Designing a minibinder against a Trichoderma CFEM domain protein

The target is an extracellular membrane protein from the fungus Trichoderma that contains a CFEM domain; the sequence used here may be only part of the protein. Its binding site is made of several beta strands and nearby loops.

Target sequence: MLPHTLISLLGFASLALTQLANINFYNTDDVCRSGLFDGCVNLPPNVCCFLQPNQLATCMDFASSNNRGIATAFSSQSGNQCAIVIEQLQSGVCVCPTGTPIISGGSWRTTSIRKRDNDEEEPCEEKMETNVFGWSENDSTWTVHKDDDATYTNVAQAIANGTSKSDIGKYIKQHGQKA

Starting binder, 65 residues: GYLIEVVDVDGDRITIEVRDLDTGDVVEHIVDLRGITEPIVPVKIYDKDGNFIMTVYLRKEAFRR

In silico complex, binder last:
Amino acid sequence: MLPHTLISLLGFASLALTQLANINFYNTDDVCRSGLFDGCVNLPPNVCCFLQPNQLATCMDFASSNNRGIATAFSSQSGNQCAIVIEQLQSGVCVCPTGTPIISGGSWRTTSIRKRDNDEEEPCEEKMETNVFGWSENDSTWTVHKDDDATYTNVAQAIANGTSKSDIGKYIKQHGQKA
Amino acid sequence: GYLIEVVDVDGDRITIEVRDLDTGDVVEHIVDLRGITEPIVPVKIYDKDGNFIMTVYLRKEAFRR
Repeated sequence: MLPHTLISLLGFASLALTQLANINFYNTDDVCRSGLFDGCVNLPPNVCCFLQPNQLATCMDFASSNNRGIATAFSSQSGNQCAIVIEQLQSGVCVCPTGTPIISGGSWRTTSIRKRDNDEEEPCEEKMETNVFGWSENDSTWTVHKDDDATYTNVAQAIANGTSKSDIGKYIKQHGQKA
Repeated sequence: GYLIEVVDVDGDRITIEVRDLDTGDVVEHIVDLRGITEPIVPVKIYDKDGNFIMTVYLRKEAFRR
């Protein structure tokens, strides 16, 4: 019964449930309602989702799998895109702190109760770059995930080349998946 | 900055708590969702003195039930 011990060890590890969330970043005149966004899908708690180089967002939203948790929007300091707390928000909320593009990243935490308004936020030990591009229009959303490497790379390059957001949106609607 | 939380949902009536992260001051805002068909609802939030802070946006489906 050689597998007995190894299976038991694996079985214990598999009892953990991991909550995941999506954080999306918008740089558009229509807040979180329409336009081009990029973000992290399936973001674990306490991992900071950061925007691609030279990108900033005006708005951020957050949606967790159980509709709980608190997300934090960050601005950059000294090359750290997850440095300065700007705003915090519950799942289902979108914030646009100044109406100008200052957001560089976001993370979220599971929470029960915040006891005090204080500085004790657990540092993000891990970071990940955005892994999805999306286009929202007329209450519909299309996405291109990083796993579709060719389409994702084309969108990233179009953004870097200064292609208009409208043309990028058309490309995402043609080649992405409708959510 | 601010912490934006929904602290009560009673049918179509939502209570938002806005906490100033610098001062700890808290203001509540009541939002009425009756007759709103749009999936994203803008809410203007104000400080204790009635000064406009910002508009936040609620995804309506997140706060049903």

The starting binder attaches through backbone hydrogen bonds along two stretches. In its first strand, Y2, I4 and V6 bond with target E87, Q88 and Q90, and in its fifth strand, Y57 and R59 pair with target C94 and G92.

Every structure and effect on binding described here is a computed estimate, presumably reasonable but never measured. Each candidate is made from the parent, meaning the best design so far, and its replacements are carried forward only if it improves on that parent.

1. Y57E replaces a fifth-strand tyrosine that lies against target V31, C94 and C96. The change is predicted to be advantageous, and this candidate becomes the parent. Glutamate keeps the backbone pairing with target C94 and touches V31 and C32, while adding a salt bridge to R33 and hydrogen bonds to the backbone of C32 and R33. These polar bonds probably outweigh the loss of the C96 contact and of a hydrogen bond from binder R59 to target Y26.

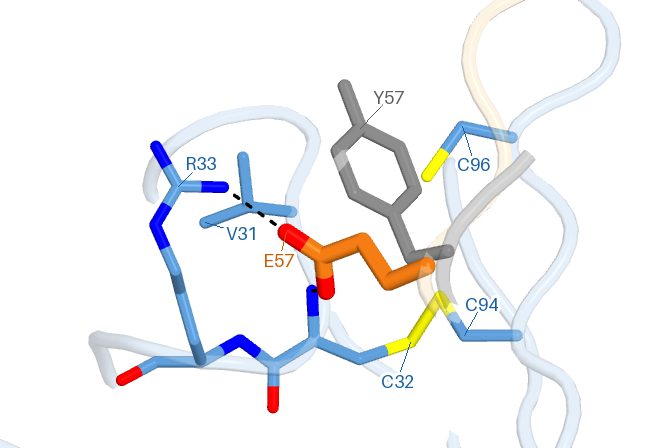
Y57E, with the old side chain in gray, the new one in orange, and target V31, C32, R33, C94 and C96 in blue. Only one of the repeated predictions is pictured each time, with dashes for its possible hydrogen bonds; the discussion ignores those that don't recur across predictions.

2. G1R and E57F alter the terminal glycine, which only grazes target I86 and E87, and the glutamate that bonds to target C32 and R33. Computed binding goes down. Binder R1 reaches target V85, and F57 rests on V31, C94 and C96 much as tyrosine did. A phenyl ring cannot supply the salt bridge or the side-chain hydrogen bonds, a likely cost, although the two replacements are not separated here.

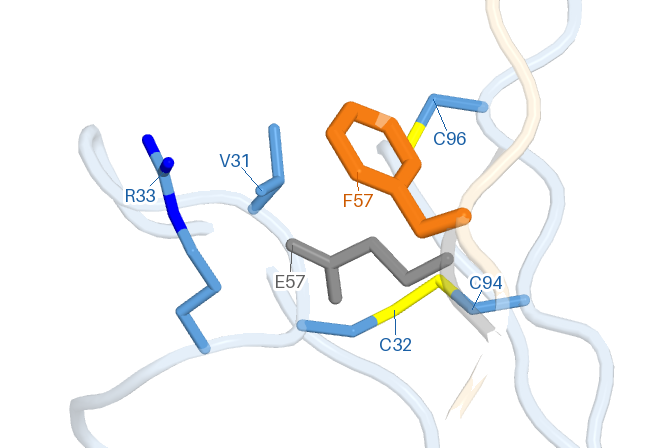
E57F beside target V31, C32, R33, C94 and C96.

3. R64E reverses the charge of a loop residue near the binder's C terminus that has no lasting contact with the target. The replacement is predicted to be neutral, so the parent stays. Glutamate finds no partner either, which may explain why charge matters little here.

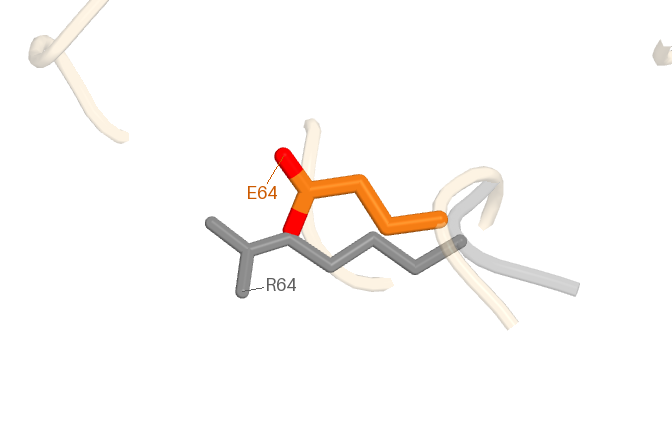
R64E, with no target residue near enough to be drawn.

4. V6I enlarges a first-strand residue whose backbone bonds to target Q90, while E57Y returns the partner of target R33 to tyrosine. Together they are expected to hurt badly. Binder I6 adds packing against Q90, and Y57 regains target C96 but loses the polar bonds to C32 and R33. Undoing the first candidate's gain probably explains part of the drop, and the isoleucine may add a cost that its contacts do not reveal.

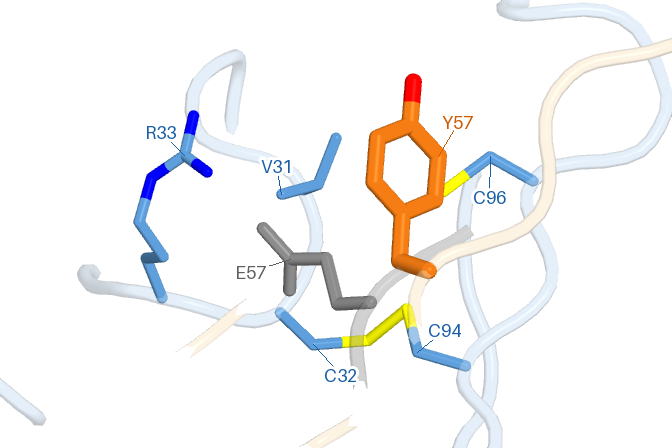
E57Y with target V31, C32, R33, C94 and C96.

5. V6M and E57F change the same two positions, bonded in the parent to target Q90 and to the C32–R33 loop. This pair is predicted to be deleterious. Methionine keeps the backbone bond but adds nothing, and binder I4 loses its contact with target V93. Phenylalanine again trades polar bonds for nonpolar packing, plausibly a poor exchange.

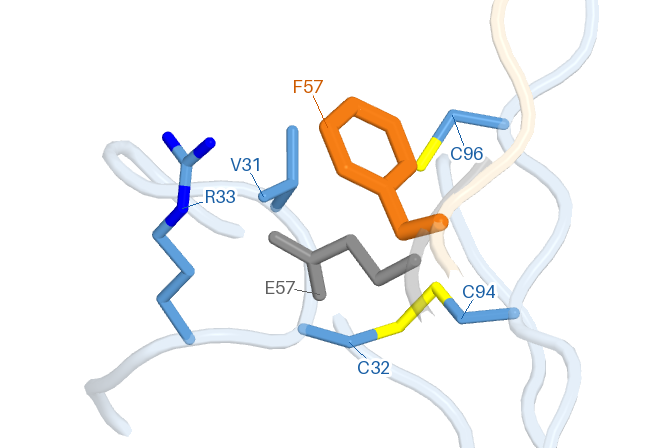
E57F near target V31, C32, R33, C94 and C96.

6. E57W, on its own, puts the largest aromatic side chain in place of the glutamate that pairs with target R33. It is predicted to be harmful. Tryptophan lies against target V31, R33 and C94 and preserves the backbone pairing, but the salt bridge and the hydrogen bonds to the loop disappear. With no second replacement to confuse matters, this suggests that covering R33 is worth less than matching its charge and bonding to its backbone.

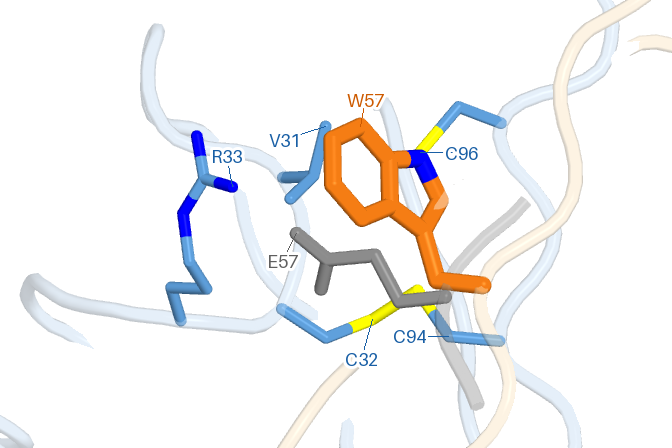
E57W among target V31, C32, R33, C94 and C96.

7. L3Y changes a first-strand leucine resting on target I70 and Q88, and E57F removes the carboxylate facing target R33. Computed binding falls sharply. The binder can no longer be placed reliably, so no new contacts can be described. Other candidates carrying E57F do keep a defined position, which hints that tyrosine fits poorly at position 3, though it is not tested alone.

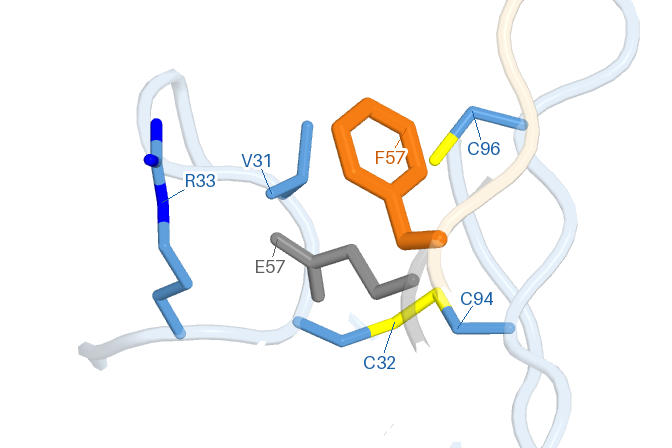
E57F and target residues V31, C32, R33, C94 and C96.

8. L21W and F63Q replace two binder loop residues, a leucine touching target Q88 and a phenylalanine lying over target G92. The combination is predicted to be severely damaging, and the binder's position becomes uncertain. Tryptophan may be too bulky, or glutamine may be a poor cover for the flat backbone surface that a glycine exposes. Either or both could be responsible.

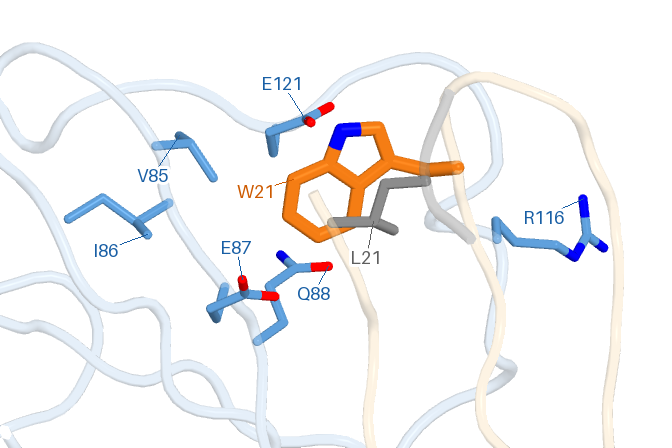
L21W with target V85, I86, E87, Q88, R116 and E121.

9. E57Y and F63T exchange the glutamate bonded to target C32 and R33 and the ring covering target G92. They are expected to hurt greatly, and no dependable arrangement of the complex emerges. Tyrosine 57 allows a defined complex in the starting design, so suspicion falls on the added loss of F63. Still, both candidates lacking that ring also differ from the parent elsewhere.

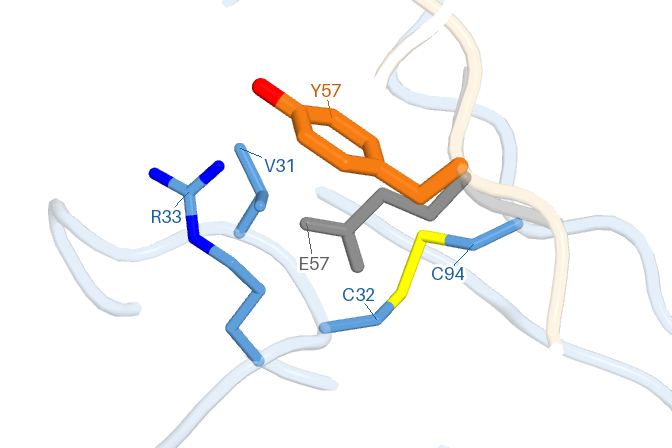
E57Y next to target V31, C32, R33 and C94.

10. I4E places a charge in the first strand, where isoleucine pairs its backbone with target Q88 and Q90 and sets its side chain against V93. This single replacement is predicted to be very harmful, leaving no trustworthy placement of the binder. A carboxylate is costly to bury against valine, and glutamate favors a strand less than isoleucine does. Repulsion from nearby target E87 may also contribute.

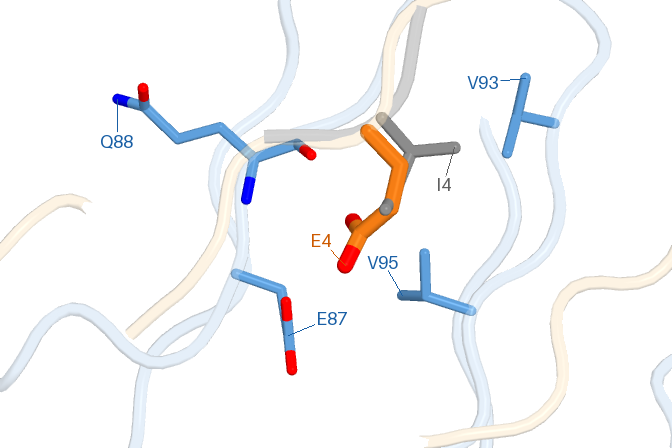
I4E with target E87, Q88, V93 and V95.

11. M54R and E57M both alter the fifth strand, where methionine touches target E87 and V95 and glutamate engages R33. Computed binding goes down. Binder R54 forms a salt bridge with E87 and bonds to the backbone of target P97, but leaves V95, and binder Y2 loses its bond to E87. Binder M57 touches target V31 and C94 without engaging R33. The new salt bridge apparently fails to repay the combined losses.

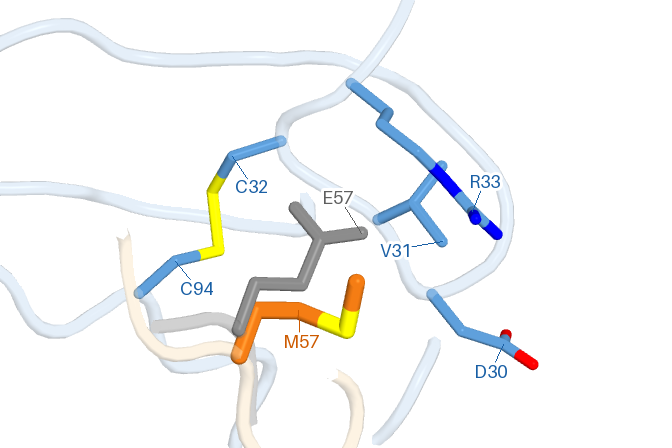
E57M beside target D30, V31, C32, R33 and C94.

12. G1I gives a branched side chain to the first residue, which only brushes target I86 and E87. The change is predicted to be deleterious. Isoleucine meets target V85 and binder Y2 settles against E87, so the contacts do not explain the decline. Arginine also reached V85 in a candidate that fared worse, and perhaps this end of the strand benefits from glycine's small size or flexibility.

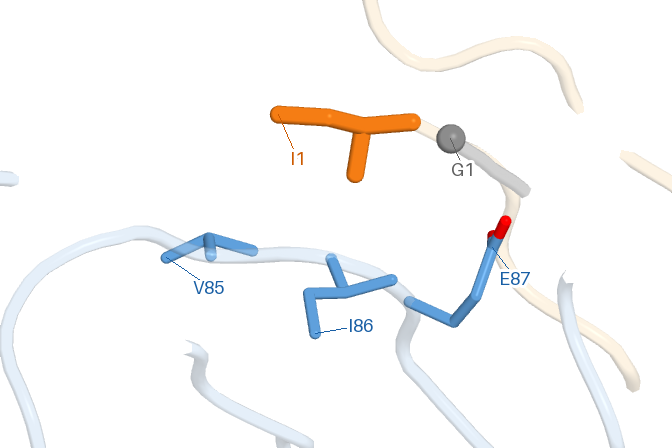
G1I alongside target V85, I86 and E87.

13. E17D shortens a glutamate in the binder's second strand, and E38R reverses a charge in one of its loops. Neither original residue holds a steady contact with the target. The pair is predicted to be strongly damaging. The new side chains make no steady contact either, so the cause is unclear and may lie in the binder's own structure or charge.

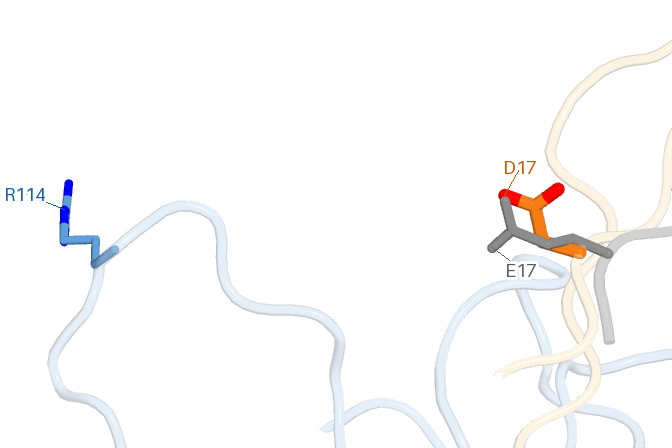
E17D with target R114.

14. E38L changes only that loop glutamate, which has no regular partner on the target. Computed binding drops steeply. Leucine gains no partner, and the only contact change, added packing of binder Y2 on target E87, offers no explanation. Since both arginine and leucine at position 38 accompany large losses, glutamate may help shape the segment that presents binder P39 and I40 to target D139 and R33.

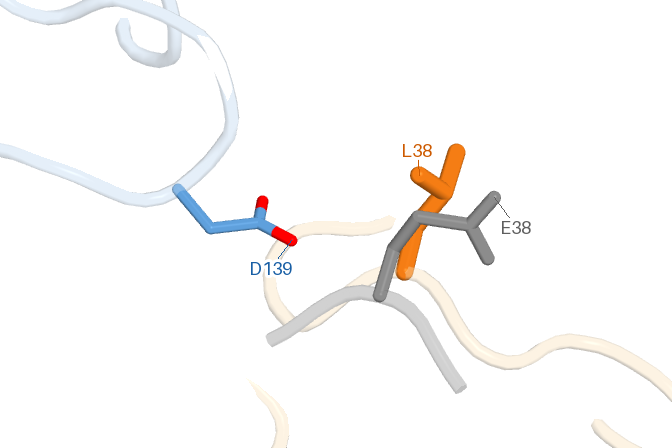
E38L with target D139.

15. I40E replaces a fourth-strand isoleucine that leans on target R33, and R65H changes the C-terminal residue, which has no persistent target contact. The two are expected to hurt. Binder E40 forms a salt bridge with R33, but E57 loses its own, and H65 remains unengaged. The two carboxylates may compete for one arginine, although a contribution from histidine cannot be excluded.

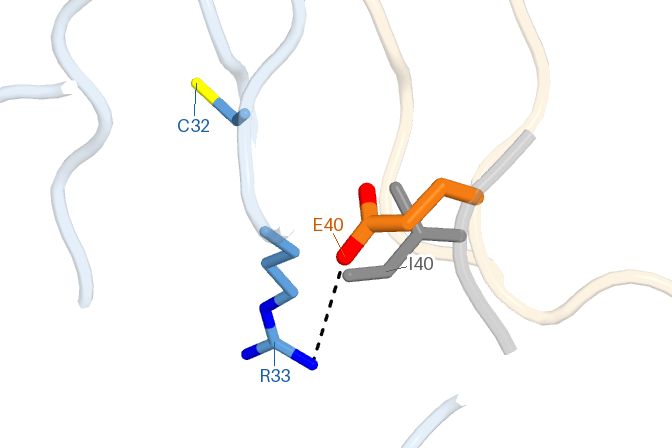
I40E beside target C32 and R33.

16. I16V trims a second-strand side chain, and R65Q removes the positive charge of the terminal arginine. Neither position is in steady contact with the target. The pair is predicted to be beneficial and joins E57 in the new parent. Neither new residue engages the target, so the contacts leave the gain unexplained. Internal packing or overall charge may be involved, and neither replacement can be credited alone.

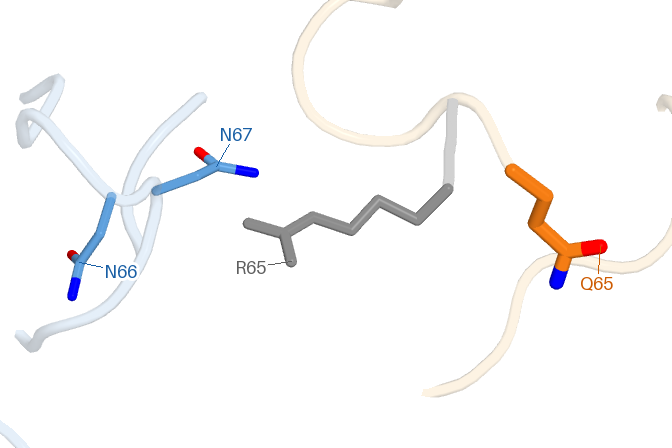
R65Q near target N66 and N67.

17. I14L and V18A reshape two more second-strand residues that lie outside the interface. Computed binding goes up, and both are kept. The new side chains also stay off the target, but binder V56 now lies against target V95, and E57 adds packing against R33. A small adjustment within the binder may seat the fifth strand more closely, though the share of each replacement is unknown.

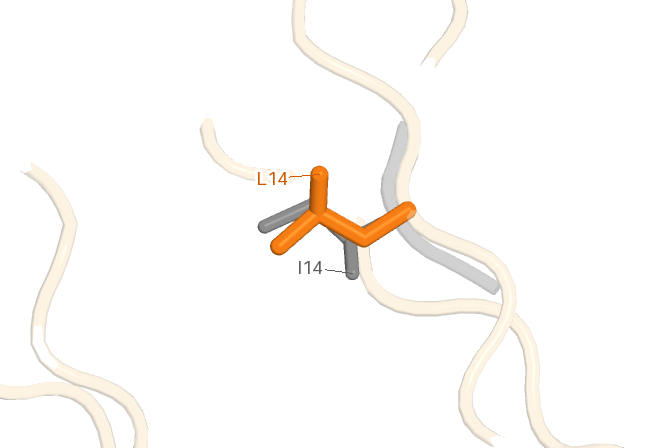
I14L, with no target residue within drawing range.

The best design is candidate 17, which carries I14L, I16V, V18A, Y57E and R65Q. Its predicted binding is far better than that of the starting design, and its interface is modelled with confidence.

Final binder: GYLIEVVDVDGDRLTVEARDLDTGDVVEHIVDLRGITEPIVPVKIYDKDGNFIMTVELRKEAFRQ

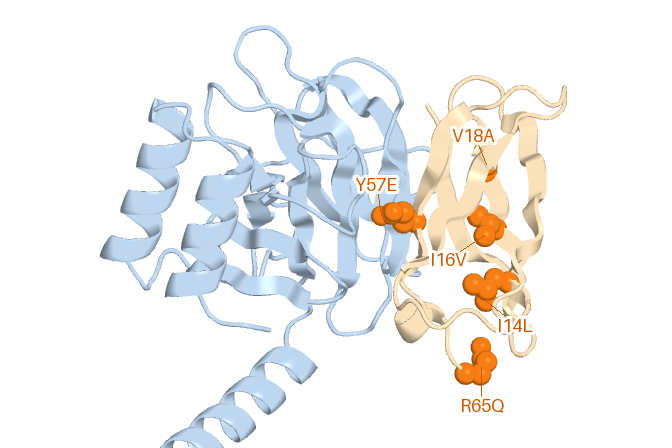
The whole final complex, with the target in pale blue, the binder in pale orange, and side chains that differ from the start as orange spheres.

For this target, the predictions favor a binder that pairs backbones along two stretches: Y2 and I4 with target Q88 and Q90, and E57 and R59 with target C94 and G92. Nonpolar side chains support that pairing, with binder L3 on target I70, I4 and L58 on V93, and M54 and V56 on V95. At position 57 they favor glutamate, which matches the charge of target R33 and accepts hydrogen bonding from the loop backbone. Every candidate that puts an aromatic residue or methionine in its place fares worse.

The predictions also favor keeping glycine at position 1, isoleucine at 4 and glutamate at 38, each supported by a single replacement. The case for keeping the hydrophobic L3, V6, L21, I40, M54 and F63 is less certain because it rests on paired replacements. They argue against a carboxylate beside target V93, a second acid competing for R33, and bulk added merely to gain contact. Away from the interface, they favor modest nonpolar changes in the second strand, here L14, V16 and A18, in a design that also carries Q65.